The target is a regulatory protein, or possibly one domain of it: MVNTSKLEGRIRECGYTMAFVATQLGISRQAFRLKRSGKRQFTGYEIKVLSDLLHIDSIEEMKDFFLN

The starting nanobody, numbered sequentially along its chain, is: QVKLQQSGGGLVQPGGSLRLSCAASESISSFNVMGWYRQAPGNQRELVATILSSGITNYADSVKGRFTISRDNAKNTVYLQMNNLEPGDTAVYYCNLNRRISKGGAAQYWGQGTQVTVSS

All structures and binding effects here come from computation, not from measurement.

For binding to the target, is the R100Y/S102G variant an upgrade or a downgrade? A large predicted upgrade. In the binder's CDR3, Arg100 formed a salt bridge with target Glu61 but sat close to the like charge of target Arg10. Tyr100 gives up the bridge, hydrogen-bonds to Arg10 and Glu13, and lies against both, as well as Cys14 and His55. Gly102 only grazes Glu13, where serine had no lasting contact. The tyrosine looks the likelier cause, although the edits arrive together. This variant becomes the template, the design that further edits build on.

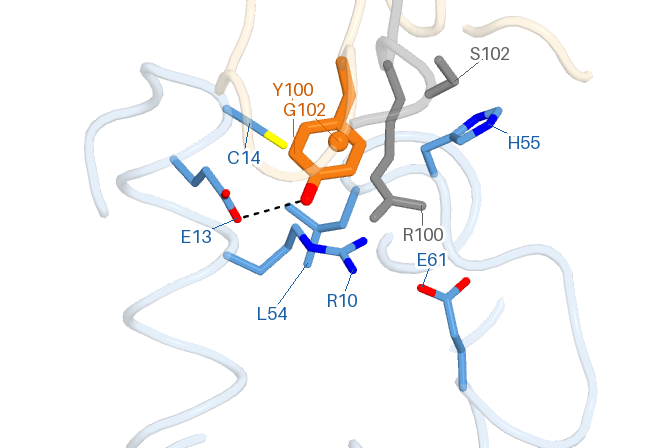
R100Y/S102G with target Arg10, Glu13, Cys14, His55 and Glu61, showing old side chains in gray, new ones in orange and target residues in blue. These views use one predicted model apiece and draw its polar contacts as dashes; only those that persist from model to model count as bonds in the text.

In which direction does S53Q shift affinity for the target? Upward; predicted affinity rises. Ser53 in CDR2 only brushed target Asp52, and Gln53 has no stable contact, so the contacts do not explain the gain. The template takes on Gln53.

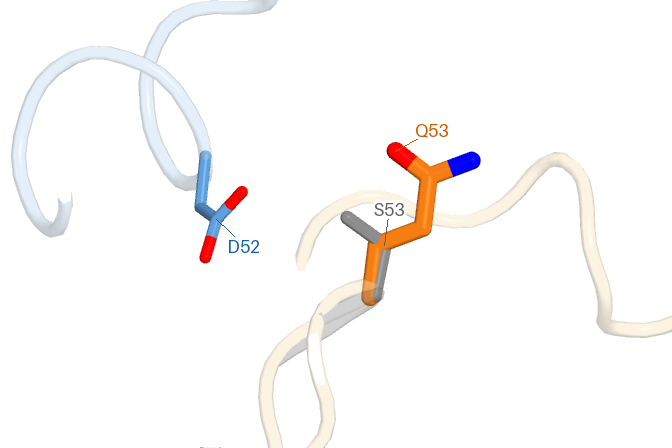
S53Q with target Asp52.

Is the F31R variant a poorer binder than the template? No, it is predicted to bind better. Phe31 in CDR1 had no steady partner, whereas Arg31 rests against target His55 and forms a salt bridge with Asp57. Reaching this acidic loop residue probably outweighs the hydrogen bonds that neighboring binder Asn32 loses. Arg31 is carried forward.

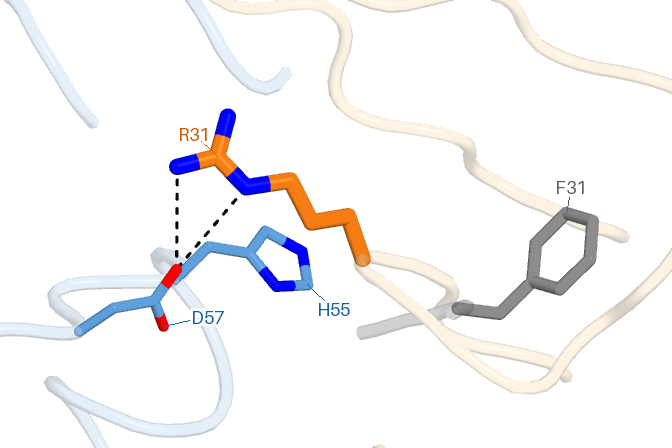
F31R with target His55 and Asp57.

Does S54I/K103R leave binding intact? No, predicted binding suffers badly. In CDR2, Ile54 keeps the backbone hydrogen bond to target Asp52 and packs against Asp52 and Lys48, but cannot replace serine's side-chain bond. CDR3 position 103 only skims Glu13 with either residue. A hydrocarbon side chain may suit these charged neighbors poorly, though neither edit is tested alone. The template stands.

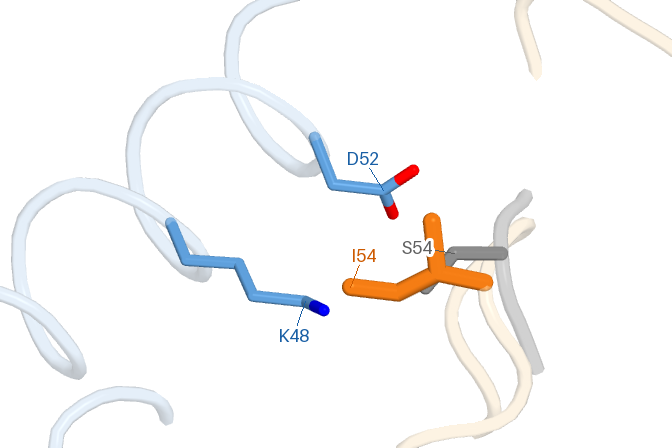
S54I with target Lys48 and Asp52.

Is S54L/Y100R an upgrade or a downgrade? A large downgrade in predicted binding. Leu54 packs against target Lys48 and also lacks serine's side-chain bond to Asp52. Arg100 gains salt bridges to Asp57 and Glu61, but loses tyrosine's hydrogen bonds to Arg10 and Glu13 and brings back the charge repulsion. Either edit could be responsible, and neither is kept.

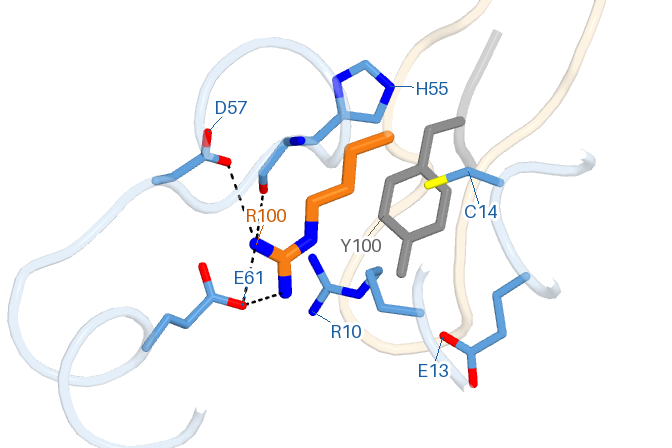
Y100R with target Arg10, Glu13, His55, Asp57 and Glu61.

Which way does G105Y move affinity? Downward; affinity is expected to drop. This CDR3 position hardly meets target Glu13 before or after, so the contacts offer no explanation. The loop may depend on glycine's flexibility, and the template retains it.

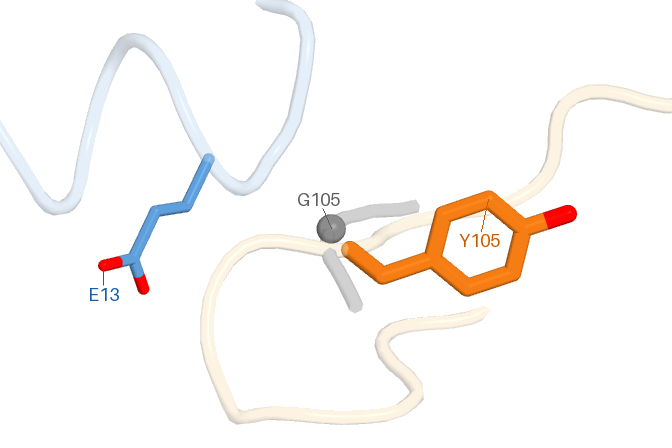
G105Y with target Glu13.

Does G105A/A106K make a poorer binder than the template? Yes, a poorer one in the model. The binder's Ala106 made a backbone-to-backbone hydrogen bond with target Glu13 and nestled against Cys14. Neither Lys106 nor Ala105 holds a steady contact, and binder Tyr100 loses its bond to Arg10. This stretch of CDR3 seems to fit best with the small residues it already has, and they stay.

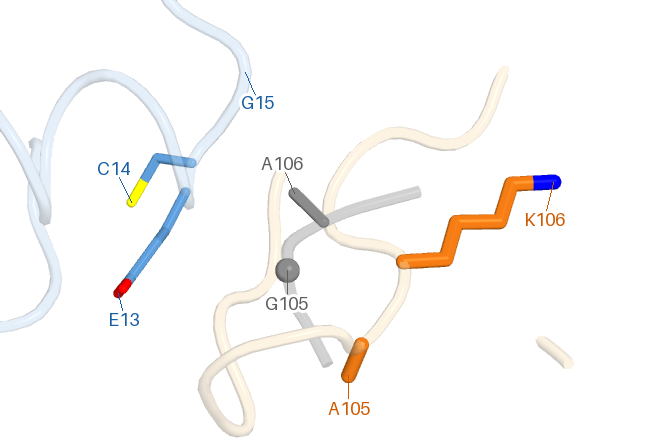
G105A/A106K with target Glu13, Cys14 and Gly15.

Does binding survive N98D intact? No, it is predicted to be severely impaired. Asn98 in CDR3 hydrogen-bonded to the backbone of target Cys14 and leaned on Tyr16, while Asp98 keeps only the packing. Aspartate has nearly the same shape but lacks the amide NH2, so it probably fails as a donor to the backbone carbonyl. The template is unchanged.

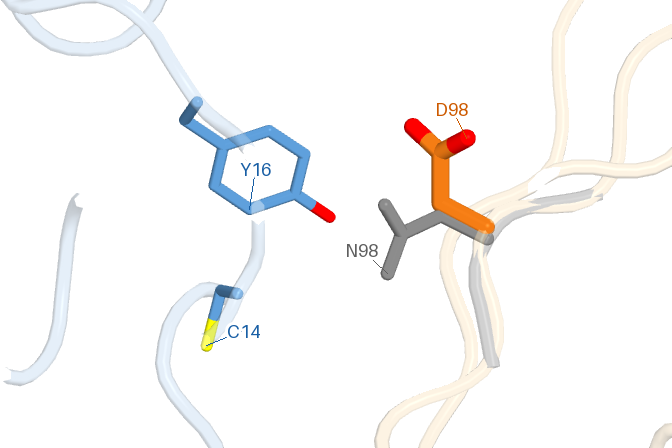
N98D with target Cys14 and Tyr16.

For the target, is R31K/Y100R a step up or a step down? A long step down, by prediction. Lys31 preserves the salt bridge to target Asp57 but no longer lies against His55. Arg100 again trades tyrosine's contacts for bridges to Asp57 and Glu61 and a like charge near Arg10. That trade is the likelier problem, but lysine's own effect cannot be separated out. Both edits are dropped.

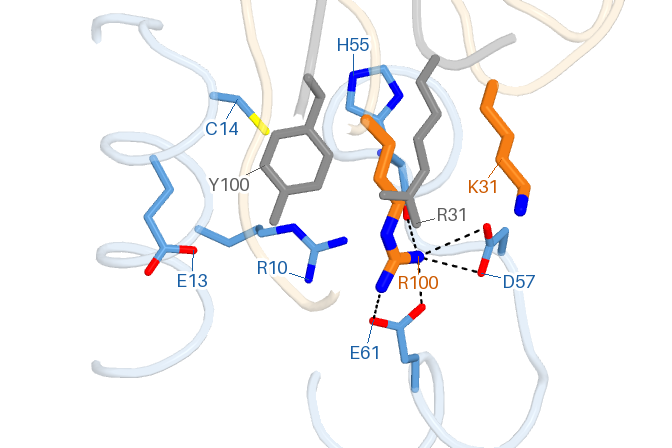
R31K/Y100R with target Arg10, Glu13, His55, Asp57 and Glu61.

Where does S54R/N58W take affinity? Upward; computed affinity rises. Arg54 keeps the backbone bond to target Asp52 and packs against that residue in place of serine's side-chain bond. It also reaches the backbone of target Ile56 with a hydrogen bond and Asp57 with a salt bridge. Further along CDR2, Trp58 retains asparagine's bond to the Thr23 backbone and spreads its ring over Thr23 as well as Gln24. Charge pairing and broader packing may each contribute, and both edits join the template.

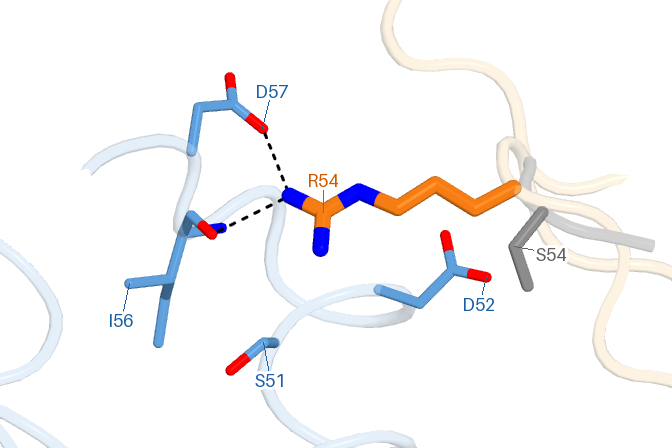
S54R with target Ser51, Asp52, Ile56 and Asp57.

Is the Y100L variant a poorer binder than this template? Yes, it is predicted to be far poorer. Leu100 touches only target His55, giving up the hydrogen bonds to Arg10 and Glu13 and the packing on those residues and Cys14. Leucine brings no charge repulsion, so this lone edit suggests that tyrosine's ring and hydroxyl are valuable in themselves. Tyr100 remains.

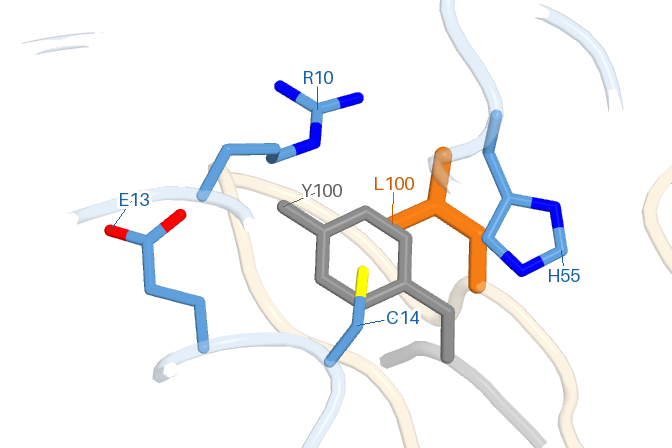
Y100L with target Arg10, Glu13, Cys14 and His55.

Does Y100L/G105L leave binding intact? No, modelled binding falls sharply. Leu100 again holds only target His55, and Leu105, like glycine, scarcely reaches Glu13. Binder Arg54 also loses its salt bridge to Asp57. Y100L was costly enough alone that this says little about Leu105. The template stays as it is.

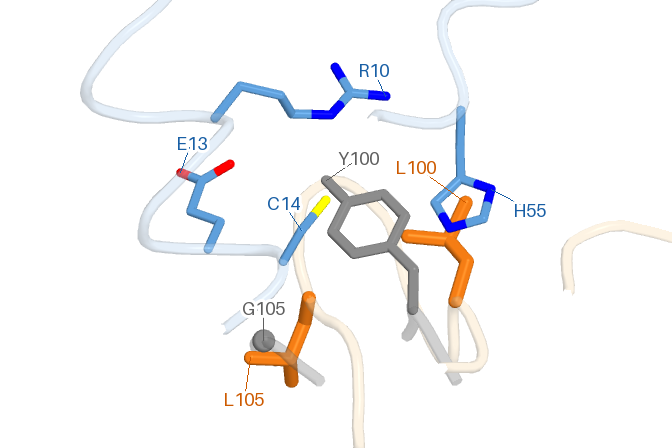
Y100L/G105L with target Arg10, Glu13, Cys14 and His55.

Is R31F an upgrade or a downgrade? A major predicted downgrade. Returning to phenylalanine removes the salt bridge with target Asp57 and the packing on His55, and binder Asn98 loses touch with Tyr16. Arg54 apparently cannot make up for this, which supports the value of Arg31. The edit is not kept.

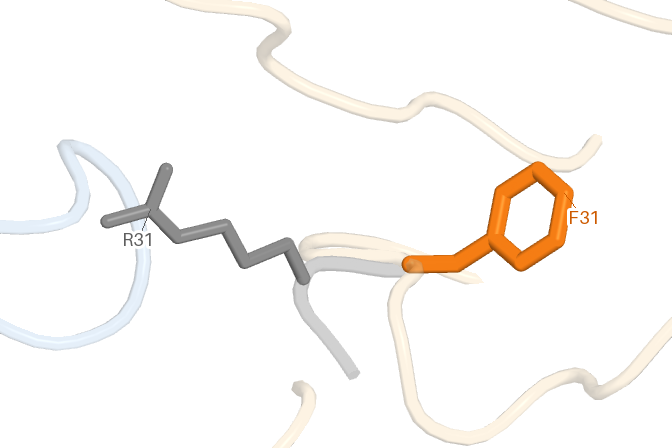
R31F, with the earlier binder laid onto the new pose.

In which direction does N98T shift affinity? Steeply downward, the model predicts. Thr98 still rests on target Tyr16, but asparagine's hydrogen bonds to Tyr16 and the Cys14 backbone are gone. Threonine can donate a hydrogen bond, yet its shorter, branched side chain probably cannot reach these partners. Asn98 stays.

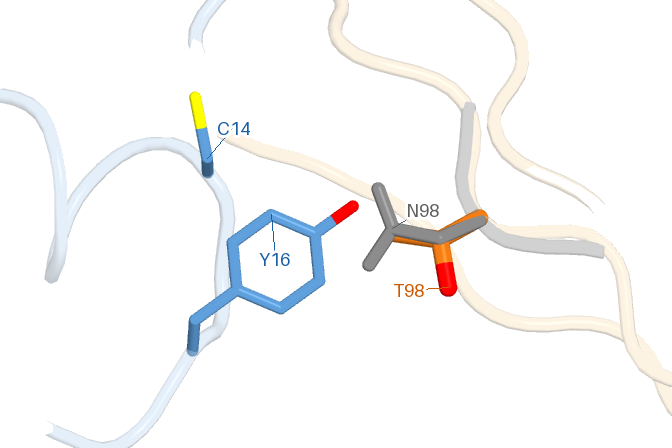
N98T with target Cys14 and Tyr16.

Does L52D give a poorer binder than the template? Yes, far poorer by prediction. The binder's Leu52 in CDR2 packed against target Asp52 and Leu53. The variant cannot be placed on the target with confidence, so its contacts are unknown. Plausibly it loses hydrophobic packing while setting a negative charge beside the target's own aspartate. The template keeps Leu52.

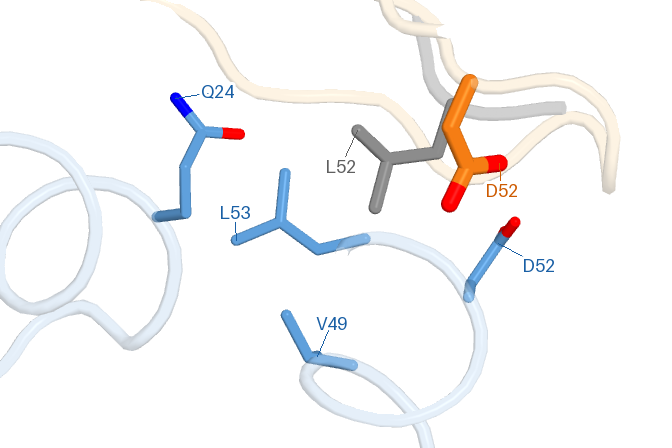
L52D, laid onto the earlier design's pose, with target Gln24, Val49, Asp52 and Leu53.

Does binding come through N32G/G55D intact? No, it is predicted to weaken. Binder position 32 in CDR1 only grazes target His55, and binder position 55 in CDR2 only grazes target Asp52, before and after. These contacts leave the result unexplained, though altered loop flexibility or repulsion between the aspartates could play a part. Neither edit is adopted.

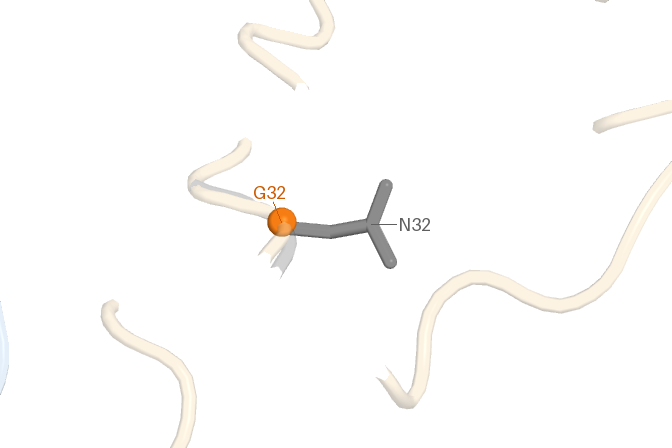
Close-up of N32G.

Is N32K/G105R an upgrade or a downgrade for binding? A predicted downgrade. Lys32 remains at the fringe of target His55, and Arg105 forms no salt bridge with nearby Glu13. Some packing appears elsewhere, so the contacts do not account for the decline. Every variant replacing Gly105 has fared worse, which hints at a need for glycine there. The template holds.

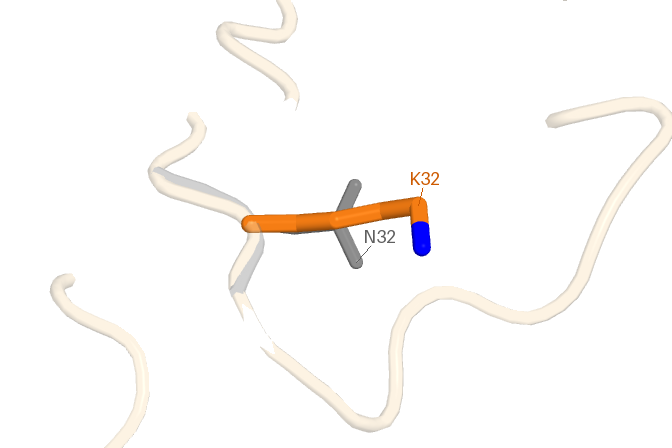
Close-up of N32K.

Which way does R54G/N98S push affinity? Downward; expected affinity drops a long way. Gly54 just brushes target Asp52 and loses arginine's links to the target's Ile56 and Asp57. Ser98 hydrogen-bonds to Tyr16 but, like aspartate and threonine, misses the Cys14 backbone. Both losses could matter, and both edits are discarded.

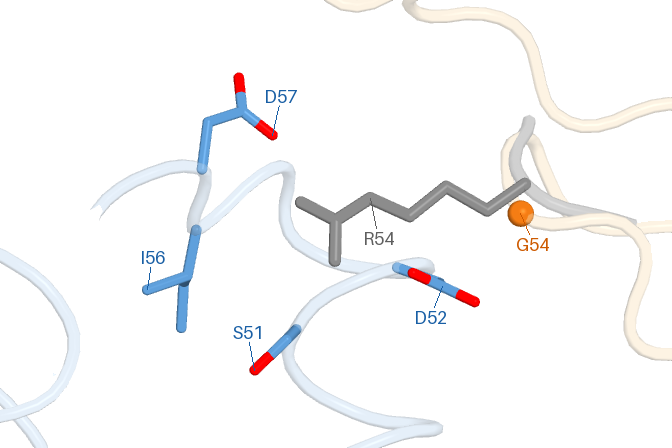
R54G with target Ser51, Asp52, Ile56 and Asp57.

Is the R31F/Y100R variant a poorer binder than the template? Yes, it is computed to be much poorer. Phe31 has no stable contact to replace the salt bridge with target Asp57. Arg100 packs against His55 and the like-charged Arg10, without tyrosine's hydrogen bonds. The other retained edits evidently cannot offset restoring these starting residues, and the template is unchanged.

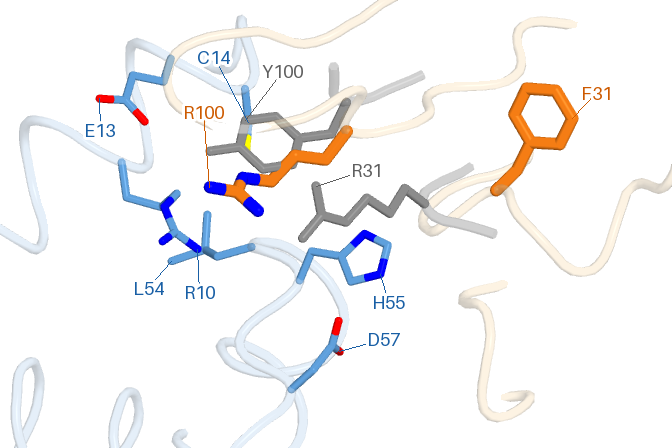
R31F/Y100R with target Arg10, Glu13, Cys14, His55 and Asp57.

The best design overall is the template from round 10, carrying F31R/S53Q/S54R/N58W/R100Y/S102G. It is predicted to bind far better than the start, with a confidently modelled interface.

Its sequence is: QVKLQQSGGGLVQPGGSLRLSCAASESISSRNVMGWYRQAPGNQRELVATILQRGITWYADSVKGRFTISRDNAKNTVYLQMNNLEPGDTAVYYCNLNRYIGKGGAAQYWGQGTQVTVSS

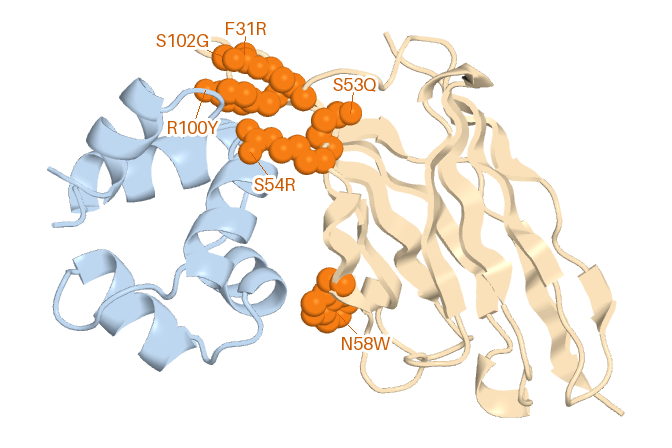
The final complex, with the target in pale blue, the binder in pale orange and side chains that differ from the start as orange spheres.

Against this target, the predictions favor a CDR3 that fits the surface running from Arg10 to Tyr16. Binder position 100 wants tyrosine, with a ring to pack and a hydroxyl to hydrogen-bond, and position 98 wants asparagine, the only residue tried that bonds to the Cys14 backbone. Gly105 and Ala106 are best left small.

Around target His55 and Asp57, the predictions favor arginine at binder position 31, and probably at 54. Binder Leu52 supplies hydrophobic packing against target Asp52 and Leu53, while Trp58 covers Thr23 and Gln24, although its benefit is seen only together with Arg54. Gln53 is also favored, for reasons that remain unclear.

The models argue against arginine or leucine at binder position 100, aspartate at 52 or 98, threonine at 98 and phenylalanine at 31. With less certainty, they also discourage purely hydrophobic side chains at 54. Positive charge appears useful where it reaches target Asp57, but not where it displaces the tyrosine and crowds Arg10.